# Side-chain requirements of an antibody Fv against a bacterial toxin 50 domain

The chosen site on the Bacterial toxin 50 domain-containing protein posed a problem of mixed chemistry. One helix presented leucines among amide and charged side chains, next to a nonpolar patch formed with neighbouring strand and loop residues. A binder had to cover the greasy surface while accommodating the polar groups around it.

Target sequence: MDRKGGETVVGHALQKHAGRNPDIWGKVKGGPDQINQMALKHLQEILDAPGEFHRVKNPRGIEFLEKKLSDGRGVRLNLDGTFKGFIDQ

Starting Fv: VH: QVQLQESGGGLVNLGGSMTLSCVASGFFFQYSPMSWVRQTPEKTLELVAAIYPYNNDTYYPDTLKGRVTISRDNAKKTLYLQMSSLNFEDTALYYCARIRLSLESLSYWGQGTTVTVSS VL: DIELTQSPPSLPVSLGDQVSISCRSSQSLLDSDGELLLHWYLQKPGQSPKLVIYKGSNRASGVPDRFSGSGSGTDFTLKISRVAAEDLGLYFCSQSLQLPFTFGSGTKLEIK

Predicted complex (target, then binder):
């Protein structure tokens, strides 16, 4: 669990990605609790959506699981299922 | 396939205590808000408790505060409900239910475990 | 707590009938984003409740299009255009605008 001024790891990731790609993620507003809730909603939606996770490898050879939706939202997980980050097109 | 399996119900004496369990599979349990809902013999549905994944924020109705506790074990994918000072009005079928944030509703319910309070 | 009043408490039908179930809320269920936070569940005999309609009018996954929900603020309706045997059971409305989530008293849809 990561807390940076009350933001979770997922909340922080959403704020970053929505800042760059608001057309994909929407604009985030509010304090840390609202941002965390919005981020959890996105994460849960991506996890529940139809489609498969795919193994991917970064340039250093570390493996992850990725799932991307047709709306441009996606998620990267560590192999143990923990959240690594959001991804977008 | 989402599955929720409750256990731990049964007969309990007035004033007693018990703990219910709910084992989950088929979804990312650690990122899912969860709840307990009970159904009385009259078929009335009541929220008993809810727990949210970050910071483990919990909610209890005012009438139950102080004698119920919801908790979760993400490694075991298990939700718990501890109840104490049980009275006859606690006799019910207790469901574990998943809160779907995109639907803002309780989208999946287990089969329930029955608690019967007797004297 | 938000009170939900369901009617009728019992609804005897023949298969193929069109039916409506009503739910009235003690206060508006419209949230700040314009979503109606009223949901409908079906509990078939011997089974747990299952989501049928969420946010006023959206069918849950796998729910046939003979189910429709409508409503405004405080008054909500679930309609079933051609009742099938698998539609029989106990229907509940529920709100998620505020904690605690609350439920209507139920409407039993049964063969007359």
């Amino acid at each position: 669990m990561d807390r940076k001024g009350g933001e979770t790891v997922v909340g922080h990731a959403l704020q970053k990605h929505a800042g760059r790609n608001p057309d994909i993620w929407g604009k985030v507003k509010g304090g840390p609790d609202q941002i965390n809730q919005m981020a959890l909603k996105h994460l849960q939606e991506i996890l529940d959506a139809p489609g498969e996770f795919h193994r991917v490898k970064n340039p250093r050879g570390i493996e992850f699981l990725e799932k991307k939706l047709s709306d441009g939202r996606g998620v990267r997980l560590n192999l143990d299922g923990t959240f690594k980050g959001f991804i977008d097109q | 396939q989402v599955q929720l399996q409750e256990s731990g119900g049964g007969l309990v004496n007035l004033g007693g205590s018990m703990t219910l369990s709910c084992v989950a599979s088929g979804f990312f349990f650690q990122y899912s808000p969860m709840s307990w809902v009970r159904q009385t013999p009259e078929k009335t549905l009541e929220l008993v408790a809810a727990i949210y994944p970050y910071n483990n924020d919990t909610y209890y109705p005012d009438t139950l505060k102080g004698r119920v506790t919801i908790s979760r074990d993400n490694a075991k994918k298990t939700l718990y409900l501890q109840m104490s000072s049980l009275n006859f009005e606690d006799t019910a079928l207790y469901y574990c239910a998943r809160i779907r944030l995109s639907l803002e509703s309780l989208s999946y319910w287990g089969q329930g475990t029955t608690v019967t309070v007797s004297s | 707590d938000i009170e939900l009043t369901q009617s009728p408490p019992s609804l005897p039908v023949s298969l193929g009938d069109q039916v409506s179930i009503s739910c009235r809320s003690s206060q508006s269920l419209l949230d700040s984003d314009g979503e109606l936070l009223l949901h409908w569940y079906l509990q078939k005999p011997g089974q747990s409740p299952k989501l049928v309609i969420y946010k006023g009018s959206n069918r849950a996954s796998g729910v046939p299009d003979r189910f429709s929900g409508s409503g405004s603020g405080t008054d909500f309706t679930l309609k079933i255009s051609r009742v099938a045997a698998e539609d029989l059971g106990l229907y509940f409305c529920s709100q998620s605008l505020q904690l605690p989530f609350t439920f209507g008293s139920g409407t039993k849809l049964e063969i007359k």

All structures and outcomes were computed, with a modelled interface standing in for any assay. Numbering runs sequentially along each chain. Binder residues are marked heavy or light, and unmarked residues belong to the target. Each step was compared with the baseline, the best design up to that point, which was replaced only when a variant improved on it.

## The heavy-chain loops along the helix

In step 1, the binder given heavy F28M was predicted to bind worse. The phenylalanine, in CDR-H1, had rested against L47, F53 and L77, whereas the methionine variant could not be placed reliably on the target. Methionine is also nonpolar, so the patch may have needed the broad, rigid face of a ring.

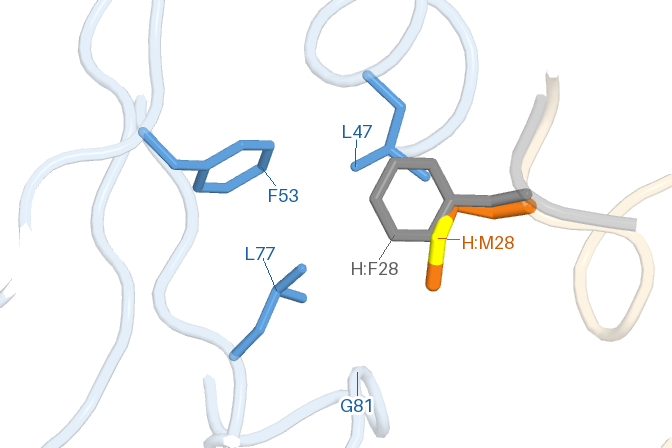
Heavy F28M is shown with target L47, F53, L77 and G81, with the old side chain in gray, the new one in orange and target residues in blue. Dashes in these pictures mark polar contacts in a single prediction; the description keeps to bonds found in a majority of the models.

Step 2 made the changes heavy Y31G + P53S, and the predicted hold on the target was much looser. Heavy Y31 had covered L43 and F83 and hydrogen-bonded to the F83 backbone, while heavy P53 in CDR-H2 had leaned on L40. No dependable complex emerged. Both changes removed nonpolar surface and freed the backbone, so either could have been responsible.

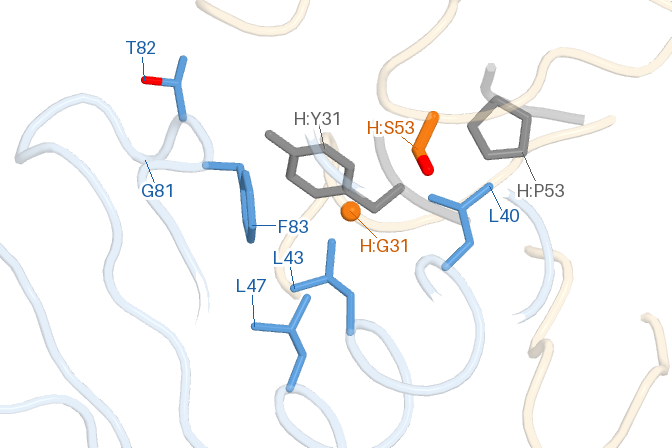
Heavy Y31G + P53S is shown with target L40, L43, L47, G81, T82 and F83.

In step 3, heavy R100H + L101Y greatly weakened predicted binding. In CDR-H3, the arginine had formed a salt bridge with D48, and the leucine had lain against L40 and K41 while its backbone hydrogen-bonded to Q44. The variant's position was uncertain. Two rings may have fitted poorly against the helix, but their effects could not be separated.

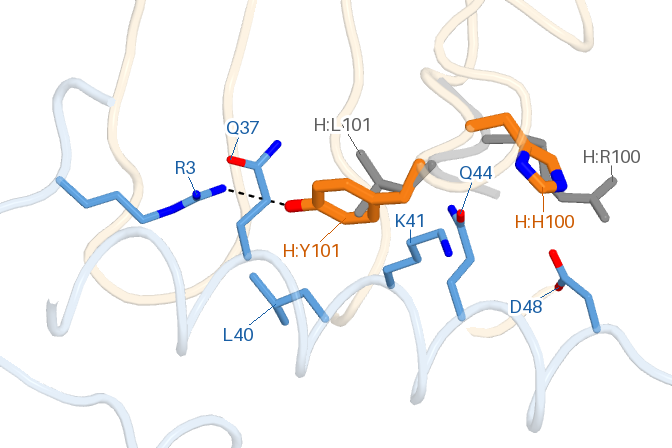
Heavy R100H + L101Y is shown with target R3, Q37, L40, K41, Q44 and D48.

With heavy L101H alone, in step 4, modelled binding weakened, again without a trustworthy arrangement of the complex. A polar imidazole was probably a poor substitute for leucine against L40 and the hydrocarbon stem of K41.

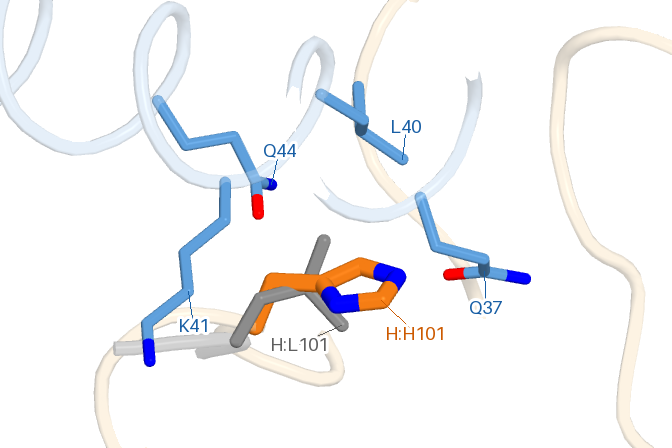
Heavy L101H is shown with target Q37, L40, K41 and Q44.

With heavy I99H, in step 5, the predicted affinity stayed about where it was. This CDR-H3 residue hydrogen-bonded to Q44 through its backbone both before and after the change, which suggested that its side chain mattered little.

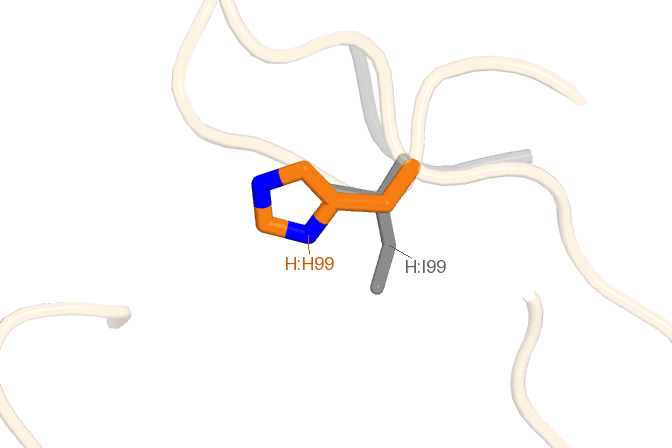
Heavy I99H is shown with no target residue near enough to be drawn.

Under heavy Y31L, in step 6, recognition was expected to continue essentially unaltered. The leucine kept L43 and reached L47 and L77, but gave up both interactions with F83. Elsewhere, heavy Y54 met F83, heavy N55 met T8 and heavy Q30 hydrogen-bonded to the D80 backbone, while heavy S32 lost its bond to Q44. Gains and losses apparently cancelled, and the starting design remained the baseline.

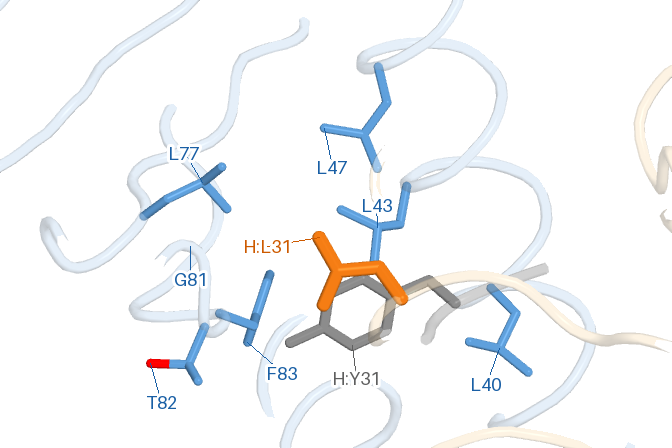
Heavy Y31L is shown with target L40, L43, L47, L77, G81, T82 and F83.

## Charged and polar positions at the rim

In step 7, the binder given heavy R100T was predicted to bind better, and it became the baseline. Threonine gave up the salt bridge with D48 and only grazed that residue and Q44. Heavy Y31 gained contact with M1, heavy N55 with R3 and heavy R98 with Q44, although heavy S32 lost its hydrogen bond to Q44. Because heavy R98 already paired with D48, the second arginine may have been dispensable, and a shorter side chain may have let the loops settle.

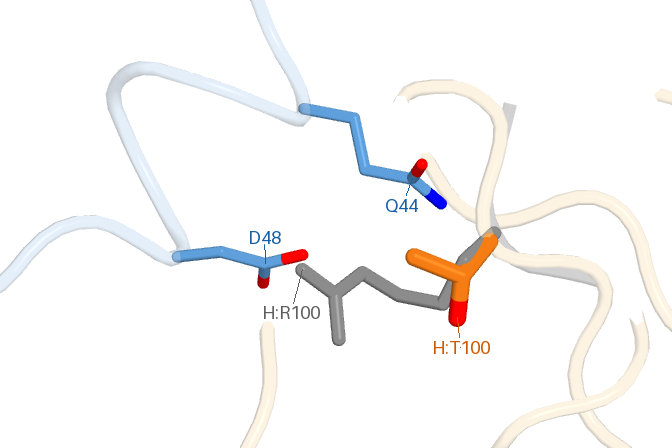
Heavy R100T is shown with target Q44 and D48.

Step 8 made the change light D33N, and the predicted hold was neither tighter nor looser. The CDR-L1 aspartate had formed a salt bridge with K29, whereas the neutral asparagine found no lasting partner. The ion pair seemed to contribute little, as is common where water competes for charges.

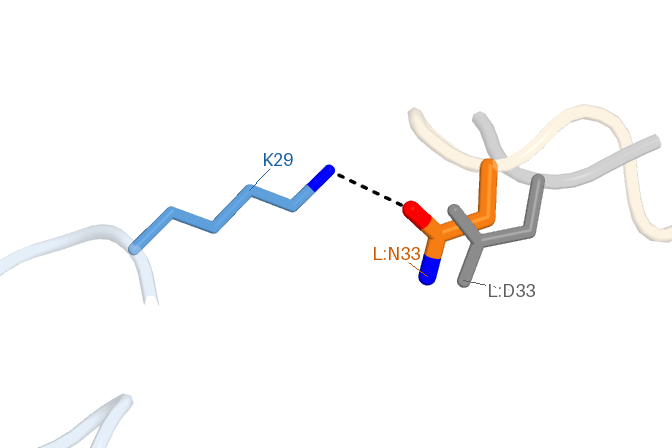
Light D33N is shown with target K29.

In step 9, heavy N55W weakened predicted binding. Both the old and the new CDR-H2 side chain lay against R3, so the contacts did not explain the loss. The bulky indole gained no new partner and may have been awkward for the loop.

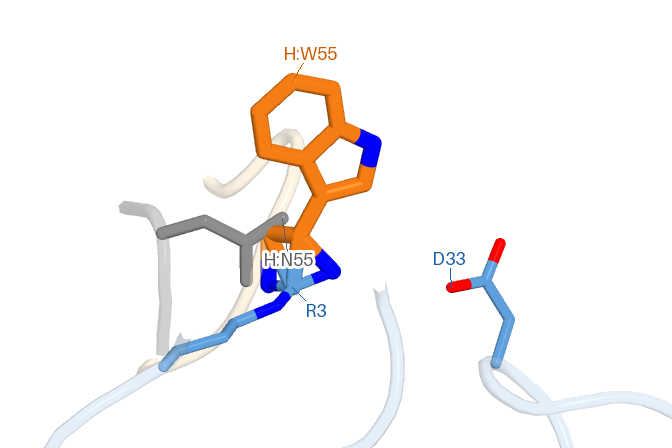
Heavy N55W is shown with target R3 and D33.

## CDR-H1 and CDR-H3 on the helix and nonpolar patch

With heavy S32P + L101V, in step 10, modelled binding weakened sharply. The serine had only brushed Q44, but the leucine had lain across L40, K41 and Q44 and kept its backbone bond to Q44. The variant had no well-defined placement. Valine may have been too short, proline may have distorted CDR-H1, or both.

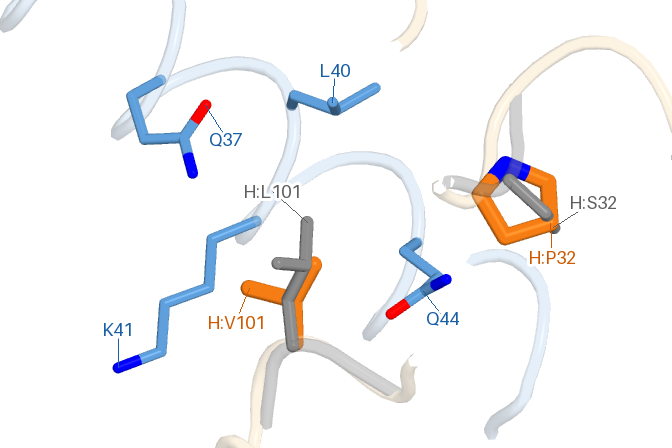
Heavy S32P + L101V, laid onto the earlier design's pose, is shown with target Q37, L40, K41 and Q44.

With heavy T100K + S102A, in step 11, the predicted affinity fell. Lysine skimmed Q44 and D48 as threonine had, forming no salt bridge. Alanine stayed against E45, and heavy Y31 added a contact with T82. The contacts left the decline unexplained, though a long unpaired cation and the loss of a hydroxyl beside E45 were both plausible costs.

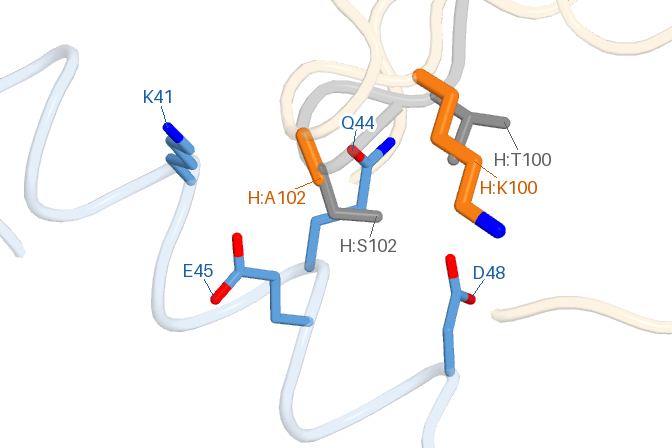
Heavy T100K + S102A is shown with target K41, Q44, E45 and D48.

Under heavy F28Y + I99Q, in step 12, recognition was expected to remain much the same. Tyrosine covered L47, F53 and L77 as phenylalanine had, and glutamine preserved the backbone bond to Q44. This was consistent with a need for a ring at heavy position 28 and with tolerance at heavy position 99.

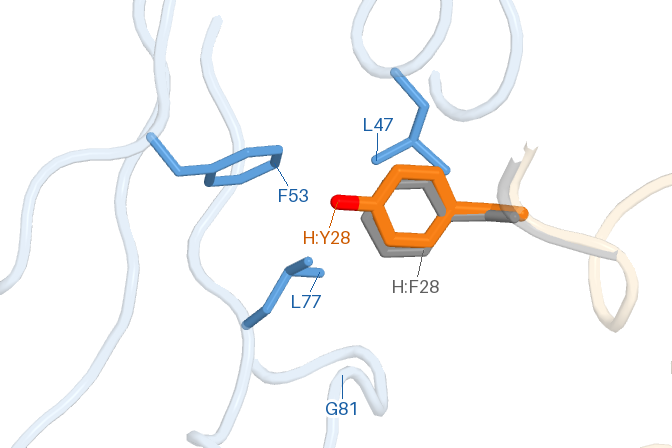
Heavy F28Y is shown with target L47, F53, L77 and G81.

In step 13, the binder given heavy Q30M + Y31W was predicted to bind better, and both changes entered the baseline. Methionine packed against G81 and T82, which glutamine had scarcely reached. Tryptophan retained L43, L47 and F83, added V10 and T82, and no longer touched M1 in this model. Its hydrogen bond went to the backbone of G81 instead of F83. Fuller burial of the patch probably helped, although neither change was tested alone.

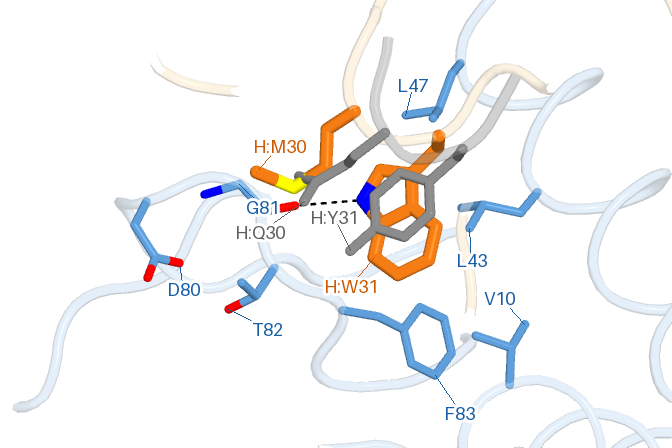
Heavy Q30M + Y31W is shown with target V10, L43, L47, D80, G81, T82 and F83.

## The target's N-terminal segment and the surrounding loops

Step 14 made the change heavy L103E, and the predicted hold was essentially unchanged. Neither side chain engaged the target consistently, which probably explained why this CDR-H3 position accepted a charge. Heavy Y54 picked up a contact with M1, to no evident benefit.

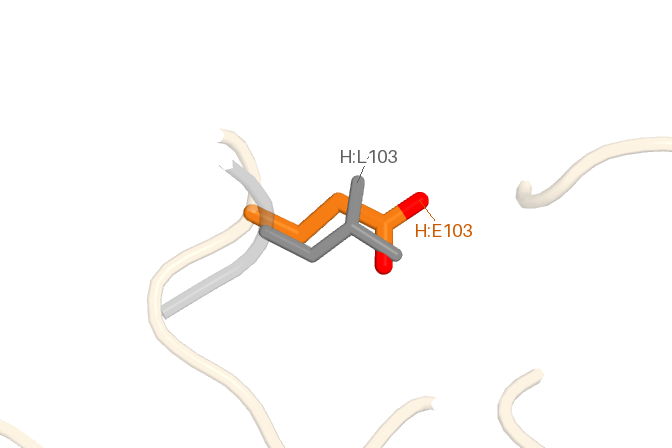
Heavy L103E is shown with no target residue near enough to be drawn.

In step 15, heavy N55G + light E35N improved predicted binding, and the pair was carried forward. Heavy N55 had by then only grazed R3 and T8, and glycine made no stable contact. Light position 35, in CDR-L1, had no steady partner in either form. However, heavy D57 gained a salt bridge with R3. Glycine may have supplied the room or flexibility for this, but a contribution from the light-chain change could not be excluded.

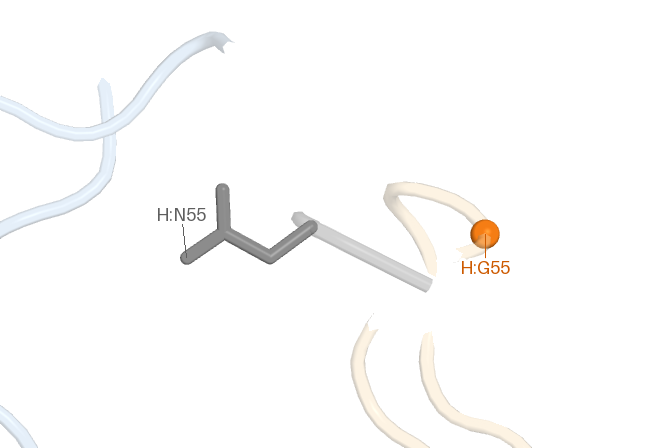
Heavy N55G is shown with the old binder laid onto the new pose and no target residue near enough to be drawn.

With heavy P33S + Y54R, in step 16, modelled binding weakened severely. The CDR-H1 proline had rested on L40 and the CDR-H2 tyrosine on T8 and V10, and neither replacement held a contact. Heavy D57 also lost R3, and heavy R98 and heavy I99 lost Q44, although the backbone of heavy W31 gained a bond to Q44. Trading two nonpolar surfaces for polar groups appeared to have unsettled the wider interface.

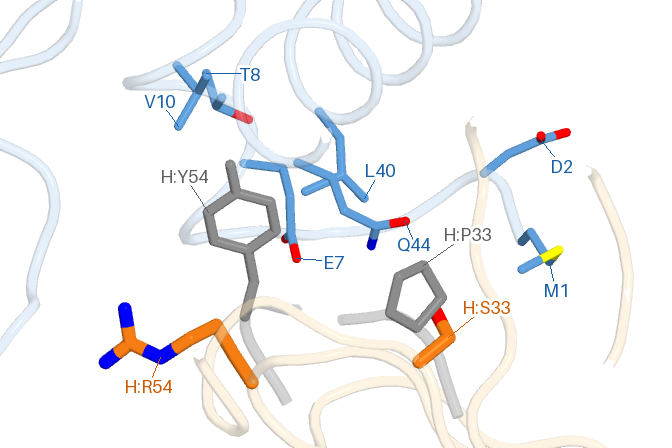
Heavy P33S + Y54R is shown with target M1, D2, E7, T8, V10, L40 and Q44.

With heavy F28W, in step 17, the predicted affinity rose, and the variant became the baseline. The partners were still L47, F53 and L77, so the larger ring presumably covered the same patch more completely. That reading agreed with the tolerance of tyrosine and the poorer result with methionine.

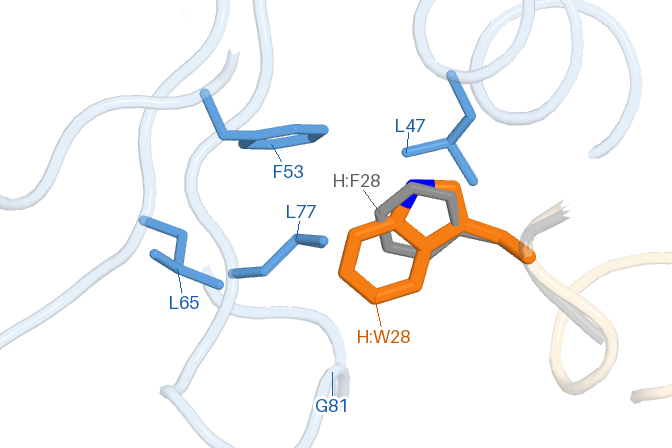
Heavy F28W is shown with target L47, F53, L65, L77 and G81.

Under heavy N56D, in step 18, recognition was expected to continue largely as before. Neither residue at this CDR-H2 position had a persistent partner on the target, and the added charge was not kept.

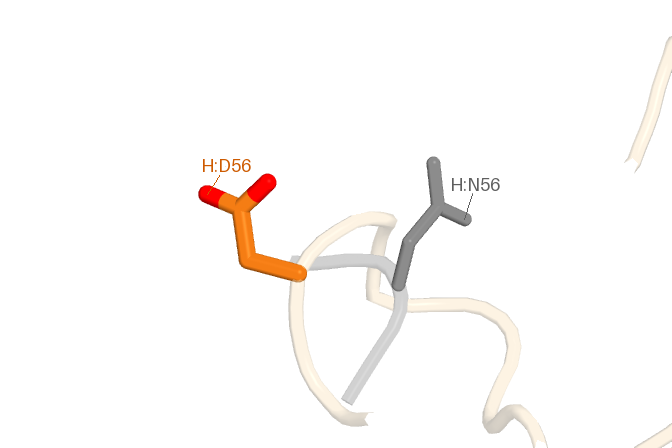
Heavy N56D is shown with no target residue near enough to be drawn.

## The complete interface

The best design was that of step 17, which carried heavy F28W + Q30M + Y31W + N55G + R100T and light E35N. Its complex was modelled with confidence, and it was predicted to bind far better than the starting Fv.

Final Fv: VH: QVQLQESGGGLVNLGGSMTLSCVASGFWFMWSPMSWVRQTPEKTLELVAAIYPYGNDTYYPDTLKGRVTISRDNAKKTLYLQMSSLNFEDTALYYCARITLSLESLSYWGQGTTVTVSS VL: DIELTQSPPSLPVSLGDQVSISCRSSQSLLDSDGNLLLHWYLQKPGQSPKLVIYKGSNRASGVPDRFSGSGSGTDFTLKISRVAAEDLGLYFCSQSLQLPFTFGSGTKLEIK

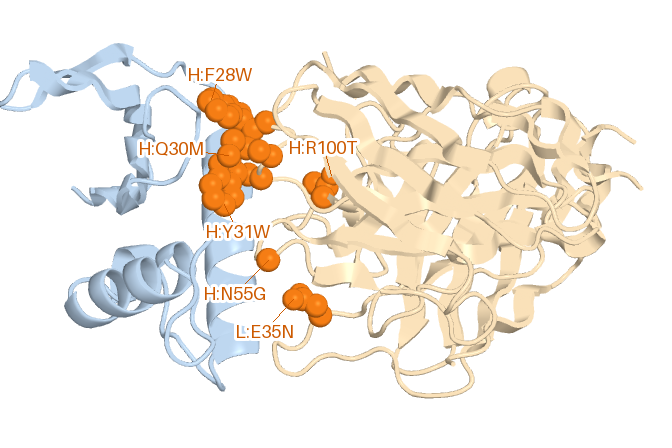
The whole final complex is shown with the target in pale blue, the binder in pale orange and the side chains that differ from the start as orange spheres.

The predictions favored large nonpolar side chains in CDR-H1: tryptophan at heavy position 28 over L47, F53 and L77, and heavy M30 together with heavy W31 over the region spanning V10, L43, L47 and G81 to F83. They also favored keeping L40 covered by heavy P33, P53, Y54 and L101, although only the leucine was tested singly.

Among polar contacts, the favored design bonded Q44 through the CDR-H3 backbone and paired heavy R98 with D48 and heavy D57 with R3. Small residues suited heavy positions 100 and 55, while heavy positions 56, 99 and 103 and light position 33 tolerated the changes tried.

The predictions argued against losing the ring at heavy position 28, adding bulk at heavy position 55, replacing heavy L101, or exchanging the nonpolar cover of L40 for polar groups. On the whole, they favored thorough burial of the target's nonpolar surface over additional ion pairs at its edge.